# Designing a nanobody against a DUF1893 protein

The target is a DUF1893 domain-containing protein from Atopobiaceae.

Target sequence: MWSRSMVGTSTPATSDADMARARELLLAGGTTVAAVKGDVVLTSMEKGVRPLMKWVSRGISLEGFSVADKVVGKAPALLYCLLRARAVYAPVMSLPAKKMLEERGIAVSYDVGVNQVLNARRTGQCPVDASVADIDNPEAGLEAIGKCLERLAGTGGPAASHQ

Starting nanobody, numbered sequentially along the chain: QVQLQESGGGLVQAGGSLRLSCAVSGITVSEVIMYWYRQAPGKQRELVAIIFPSGSTGYADSAKGRFTISRDNTKNTVYLQMDNLKPEDTAVYYCNADDDSISYWGQGTQVTVSS

Folding the sequences together gives this model.
């Protein structure tokens, strides 16, 4: 008896299961981001926005995906808007990121809210998030993030490792 | 070799207090982000408190005003002071450190709050 099919949209219970799985994958260790939609799972061990930049460049869509990400500042939030994520959970989320995601209809959950995400050396704000502080258009954000990453790579260090 | 060892858990009456400790070796607690997570039976592990190298802190809404994260750099130890405990605070509490791309976890310490 097939009363359920792939034709149907995610229900609240199905979406809860995807997020529960994404959170389990995130906290098991070895990943910085986990995105789940049914049987489809995307993960990465790369820090900051790097997995998201790669997914954008490869034309990947996160439509319908529930995402767990260790730390979400405004730059990752702009990229989740471009990727069209359904829901984002993070243990740590900045208030600007929360605002960006909510304004674009992405479901948001987090454990600890912070005013800003710190750089890898923890001496100040994440430079990638700083590069988009005044940018609310996700496409403009993508360009600014790319330029910021080029500048950071040119200065010789992964100072923005979580970014 | 990085090791995190939690202690200080136990059974306490509602309204009581406990102080958890996380002794750390192999990394310097003042140079990384340190976290306290908890996991209640049947629930997913959730972040409760965070302390940054700068000394800035953050708390989950359920912990604000009752819990205080701190550290002692000379002992390389992180603490979670838990006051006005409630039955819903019953969980295994985990110390966690993120260092570069590696996440380190302690084995956890049980906190049980009876009504």
């Amino acid at each position: 008896m097939w009363s359920r099919s792939m034709v149907g949209t995610s229900t609240p219970a199905t979406s809860d299961a995807d997020m529960a799985r994404a959170r389990e994958l995130l906290l098991a260790g070895g990943t910085t981001v986990a995105a789940v939609k049914g049987d489809v799972v995307l993960t990465s061990m790369e820090k900051g926005v790097r997995p998201l930049m790669k997914w954008v460049s490869r034309g990947i869509s996160l439509e319908g995906f529930s995402v767990a990400d260790k730390v979400v500042g405004k730059a990752p939030a702009l990229l989740y808007c471009l990727l069209r994520a359904r829901a984002v959970y993070a243990p740590v989320m900045s208030l600007p990121a929360k605002k960006m995601l909510e304004e674009r209809g992405i479901a948001v959950s987090y454990d600890v809210g912070v005013n800003q995400v710190l750089n890898a050396r923890r001496t100040g704000q994440c430079p990638v998030d700083a590069s988009v502080a005044d940018i609310d258009n996700p496409e403009a954000g993508l360009e600014a993030i790319g330029k910021c990453l080029e500048r950071l790579a040119g200065t010789g260090g992964p100072a923005a490792s979580h970014q | 070799q990085v090791q995190l060892q939690e202690s200080g858990g136990g059974l306490v009456q509602a309204g009581g207090s406990l102080r958890l400790s996380c002794a750390v070796s192999g990394i310097t607690v003042s140079e990384v982000i340190m976290y306290w997570y908890r996991q209640a039976p049947g629930k997913q592990r959730e972040l409760v408190a965070i302390i940054f190298p700068s000394g800035s802190t953050g708390y989950a809404d359920s912990a604000k005003g009752r819990f205080t994260i701190s550290r002692d750099n000379t002992k390389n130890t992180v603490y979670l002071q838990m006051d006005n405990l409630k039955p819903e605070d019953t969980a295994v509490y985990y110390c966690n450190a993120d260092d570069d791309s590696i996440s380190y976890w302690g084995q956890g310490t049980q906190v049980t709050v009876s009504s």

Every structure and outcome described here is computed rather than measured.

## Design 1

The starting binder is the first reference. Its Y35 in CDR1 grazes target V92, and its D98 in CDR3 forms a salt bridge with target K70. What follows from Y to I at position 35 and D to W at position 98?

Prediction: The calculation strongly disfavors the pair and finds no reliable binding arrangement. Losing the salt bridge may contribute, but neither mutation is tested alone.

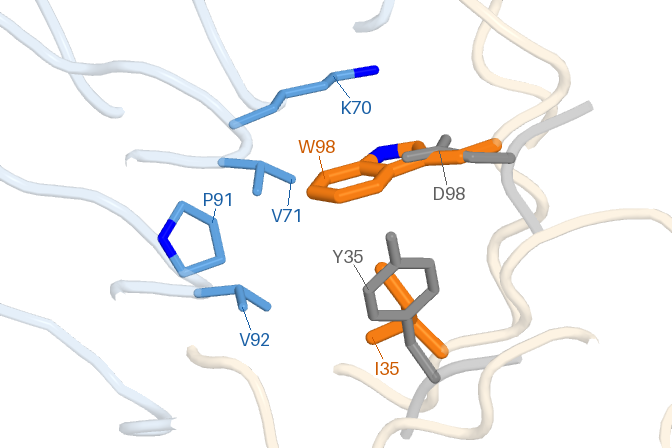
Binder Y to I at position 35 and D to W at position 98 near target K70 and V92, with old side chains gray, new ones orange and target residues blue. Each close-up shows one of several predicted models, with close polar atoms joined by dashes; the text goes by what most predictions agree on, which may be fewer bonds.

## Design 2

Binder P53 in CDR2 rests against target R122. How does P to M at position 53 fare?

Prediction: The modelled interface improves, and this design becomes the reference. M53 only brushes target A120, so the contacts do not explain the gain.

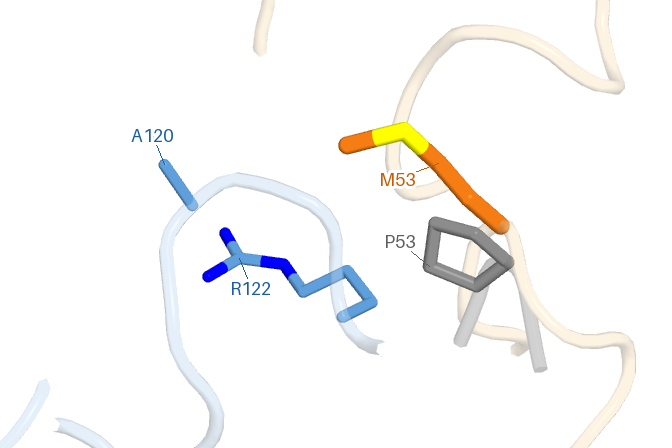
Binder P to M at position 53, with target A120 and R122.

## Design 3

In the reference, binder D98 lightly touches target K70, while D100 makes a salt bridge with target K47. What happens with D to S at position 98 and D to E at position 100?

Prediction: The modelled interface deteriorates sharply. S98 remains near K70, E100 lies against K47 without a salt bridge, and binder R45 loses its packing with target L27. Weaker charge pairing with these lysines is a plausible cause.

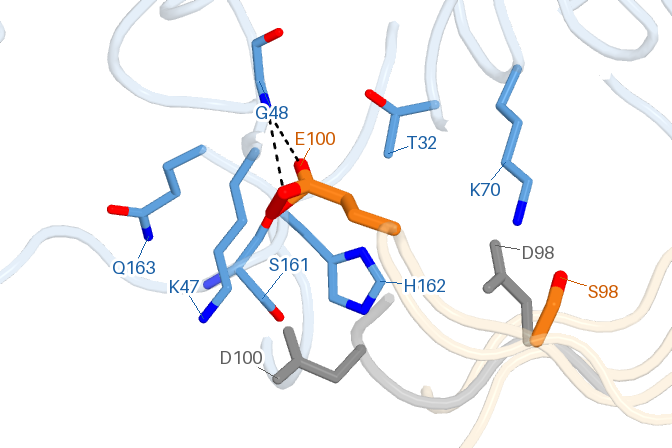
Binder D to S at position 98 and D to E at position 100 near target K47 and K70, with the old binder laid onto the new pose.

## Design 4

Binder S101 in CDR3 skims target M45 and K47. What is the effect of S to W at position 101?

Prediction: This mutation is disfavored by the calculation, although W101 presses against target T32, M45, E46 and K47. The bulky ring may fit this partly charged patch poorly.

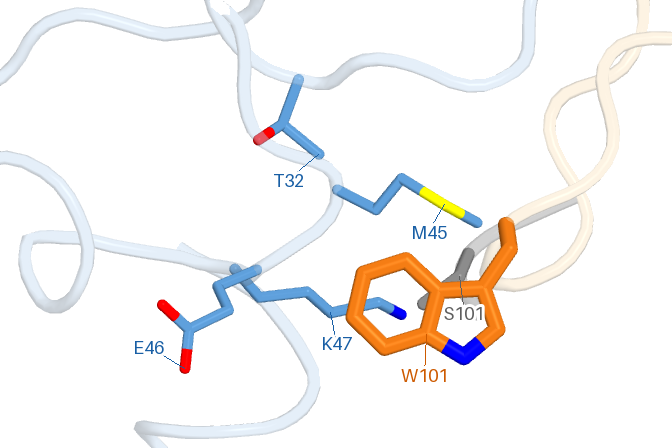
Binder S to W at position 101, with target T32, M45, E46 and K47.

## Design 5

Neither I33 in the binder's CDR1 nor I102 in its CDR3 holds a consistent target contact in the reference. How do I to N at position 33 and I to G at position 102 fare?

Prediction: The calculation favors the pair, and both mutations enter the reference. Neither new residue engages the target, but binder Y37 gains packing with target P91, and binder F52 with target V114. The effect is probably indirect, perhaps through loop shape.

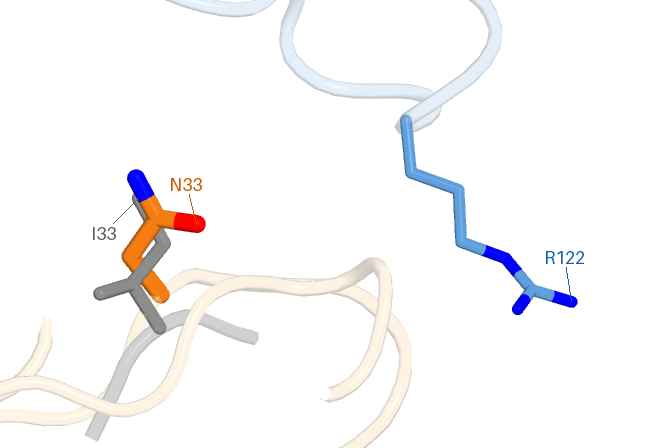
Binder I to N at position 33, with target R122.

## Design 6

Binder S54 in CDR2 makes glancing contact with target L118 and R122. What does S to Y at position 54 do?

Prediction: The modelled interface holds about level, so the reference stays. Y54 hydrogen-bonds to the backbone of target N119, R122 and G124 and lies against R122 and G124. Bonds to a probably exposed loop may merely replace bonds to water.

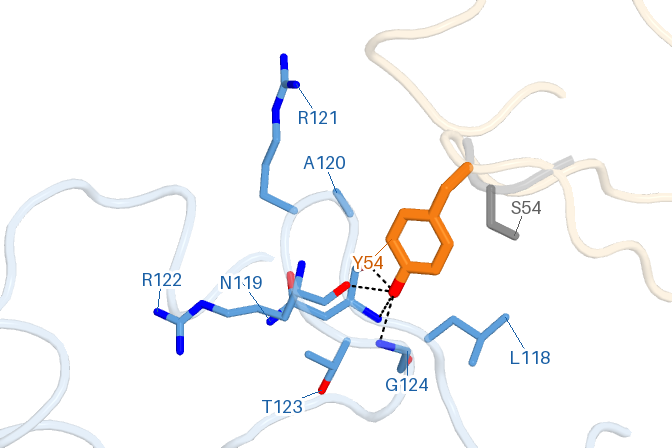
Binder S to Y at position 54, beside the target stretch from L118 to G124.

## Design 7

In CDR2, binder G58 grazes target V112, and Y59 grazes target D111 and V112. What comes of G to F at position 58 and Y to I at position 59?

Prediction: The pair is heavily disfavored by the calculation, which cannot place the binder with confidence. A ring replacing glycine may crowd the target strand, though the mutation at position 59 could also contribute.

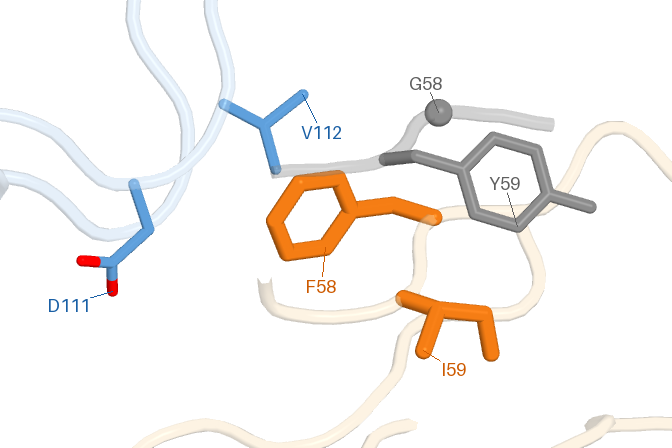
Binder G to F at position 58 and Y to I at position 59, with target D111 and V112.

## Design 8

Binder S54 brushes target L118 and R122, and binder D100 now only brushes target K47. How does the calculation treat S to V at position 54 with D to F at position 100?

Prediction: It shows no clear preference, and the reference stands. V54 just reaches L118, and F100 just reaches K47. Apparently the charge at position 100 is dispensable here.

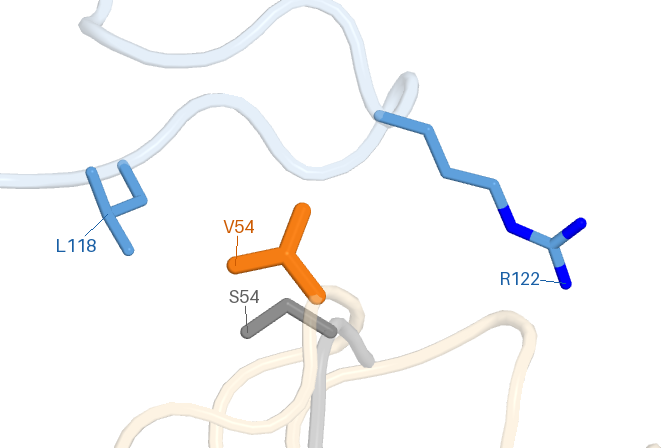
Binder S to V at position 54, with target L118 and R122.

## Design 9

In CDR2, binder F52 sits against target V114, while S56 has no lasting target contact. What results from F to W at position 52 and S to Q at position 56?

Prediction: The modelled interface improves, and both mutations are carried forward. W52 keeps the V114 contact and Q56 grazes target L118, although binder Y37 loses its packing with target P91. A broader ring and a longer side chain may cover this hydrophobic patch better, but their contributions cannot be separated.

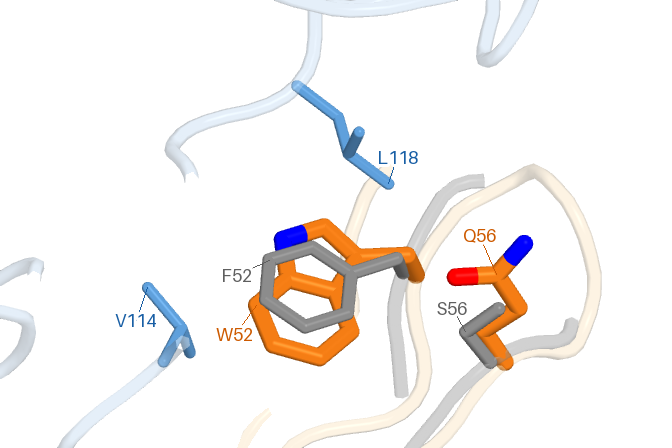
Binder F to W at position 52 and S to Q at position 56, with target V114 and L118.

## Design 10

Binder S54 now rests against target R122, and Y59 lightly touches target V112. What about S to Q at position 54 and Y to F at position 59?

Prediction: The pair is neither favored nor disfavored, and is not kept. Q54 hydrogen-bonds to the backbone of target N119 and R122 and leans on R122 and T123. F59 still skims V112, while binder Q56 settles against target L118. Again, extra bonds to this loop bring no evident gain.

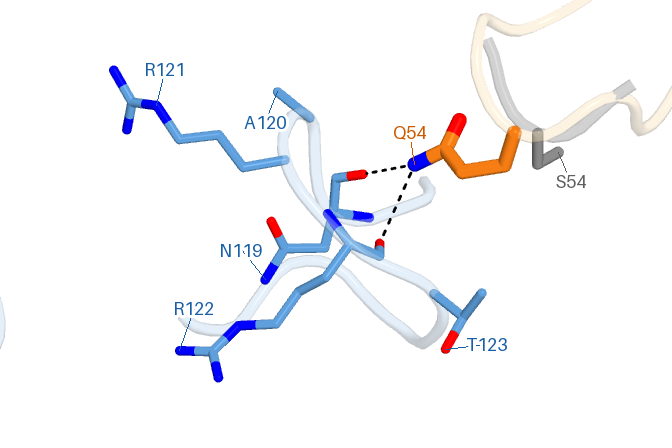
Binder S to Q at position 54, beside the target stretch from N119 to T123.

## Design 11

Binder M53 has faint contacts with target A120 and R122. What happens with M to P at position 53, which restores the starting residue?

Prediction: Little changes in the calculation, and M53 stays. P53 makes no consistent target contact. Methionine's earlier advantage seems to depend on the surrounding sequence, which has since changed.

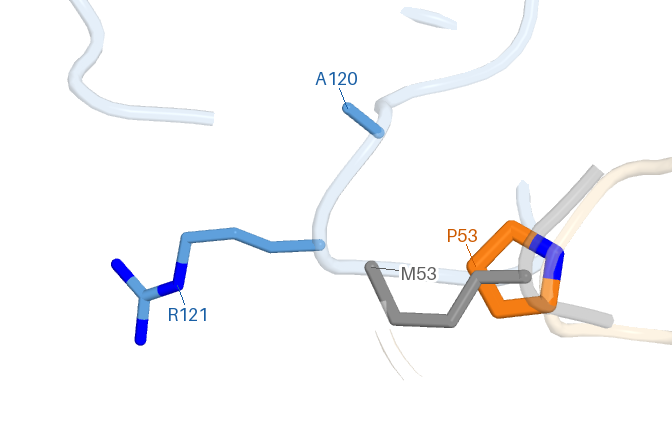
Binder M to P at position 53, with target A120 and R121.

## Design 12

Binder E31 in CDR1 has no regular contact with the target. How does E to D at position 31 fare?

Prediction: The modelled interface is essentially unchanged, as is the reference. D31 also stays clear of the target, so shortening this acidic side chain probably matters little.

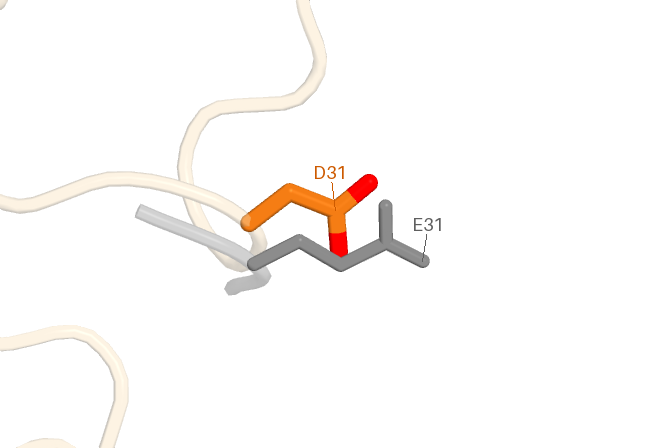
Binder E to D at position 31, with no target residue close enough to be drawn.

## Design 13

Binder S54 lies against target R122, and D100 grazes target K47. What follows from S to K at position 54 and D to Y at position 100?

Prediction: The modelled interface deteriorates. K54 sits against R122 and Y100 against K47. Since a ring at position 100 is tolerated in design 8, repulsion between K54 and R122 is a reasonable suspect, though unproven.

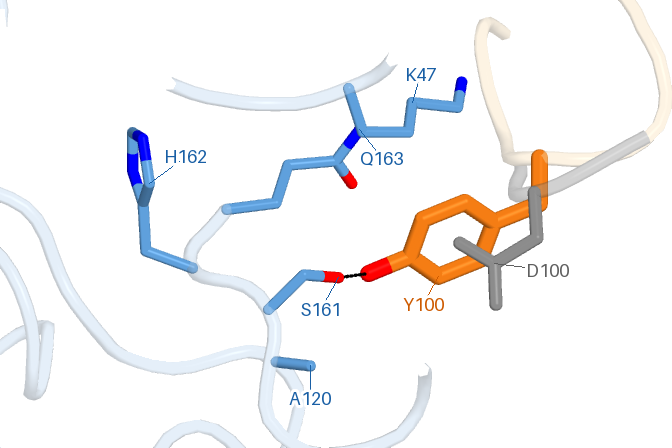
Binder D to Y at position 100, with target K47, A120 and S161 to Q163.

## Design 14

In CDR3, binder D98 forms a salt bridge with target K70, while D99 has no persistent target contact. What is the effect of D to Q at position 98 and D to V at position 99?

Prediction: The calculation disfavors the pair. Q98 lies against K70 and hydrogen-bonds to it, while V99 stays off the target. A neutral amide may be a poor substitute for the charge pair, or losing D99 may disturb the loop.

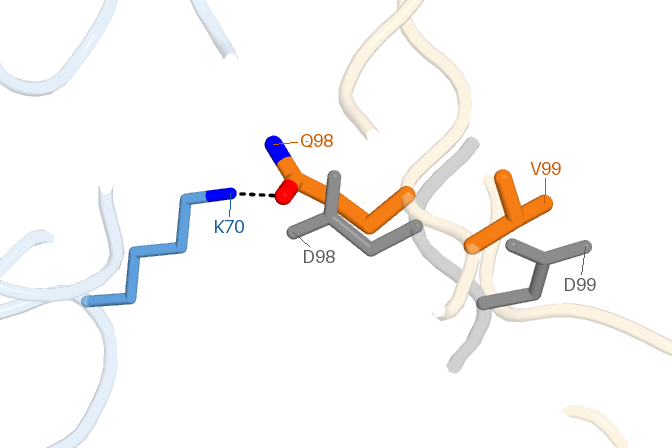
Binder D to Q at position 98 and D to V at position 99, with target K70.

## Design 15

Binder G58 skims target V112, and D99 holds no regular target contact. How do G to V at position 58 and D to S at position 99 fare?

Prediction: These mutations are disfavored by the calculation. V58 presses against V112, S99 stays off the target, and binder W52 loses its packing with target V114. Added bulk at position 58 may displace CDR2, consistent with design 7, although losing D99 could also matter.

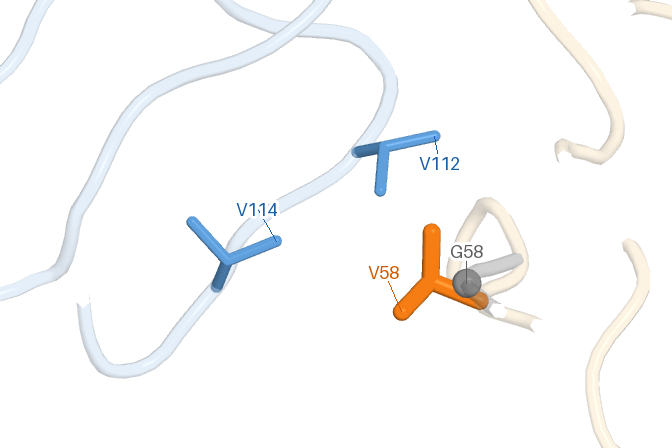
Binder G to V at position 58, with target V112 and V114.

## What the predictions favor

The best design is design 9, strongly favored over the start by the calculation, with a confidently modelled interface. It carries N33, W52, M53, Q56 and G102.

Final sequence: QVQLQESGGGLVQAGGSLRLSCAVSGITVSEVNMYWYRQAPGKQRELVAIIWMSGQTGYADSAKGRFTISRDNTKNTVYLQMDNLKPEDTAVYYCNADDDSGSYWGQGTQVTVSS

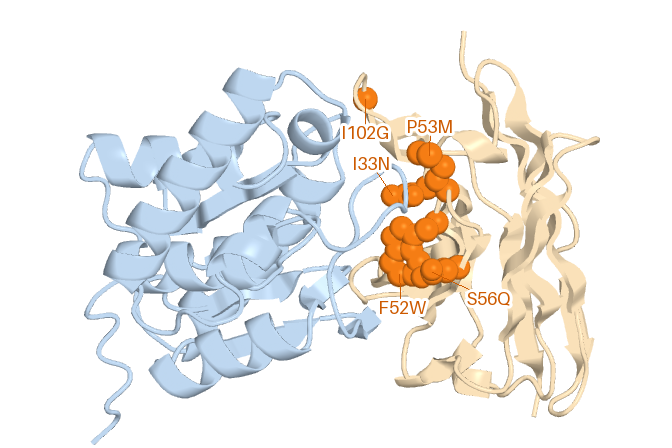
The final complex, with the target pale blue, the binder pale orange and side chains that differ from the start as orange spheres.

The binder's framework carries much of the modelled interface. Y37, R45 and W105 lie against L27 on a target helix, and Q44, R45 and W105 form hydrogen bonds involving the backbone at target A20, R23 and L27, respectively. Binder L47 nestles against target P91, D111 and V112. These positions are never varied, nor is binder E46, which sits near the like-charged target D111.

In the binder's loops, the predictions favor an aromatic residue at position 52 against target V114 and an aspartate at position 98 facing target K70. They also favor keeping G58 beside target V112, the small S101, and D99. Every design replacing D98, G58 or D99 is disfavored, although each includes a second mutation. Position 54, beside target R122, accepts varied neutral side chains without gain.

The predictions argue against bulk at binder positions 58 and 101, loss of the acid at 98 and, more tentatively, positive charge at 54. Against this target, added contacts alone do not make a design more favored.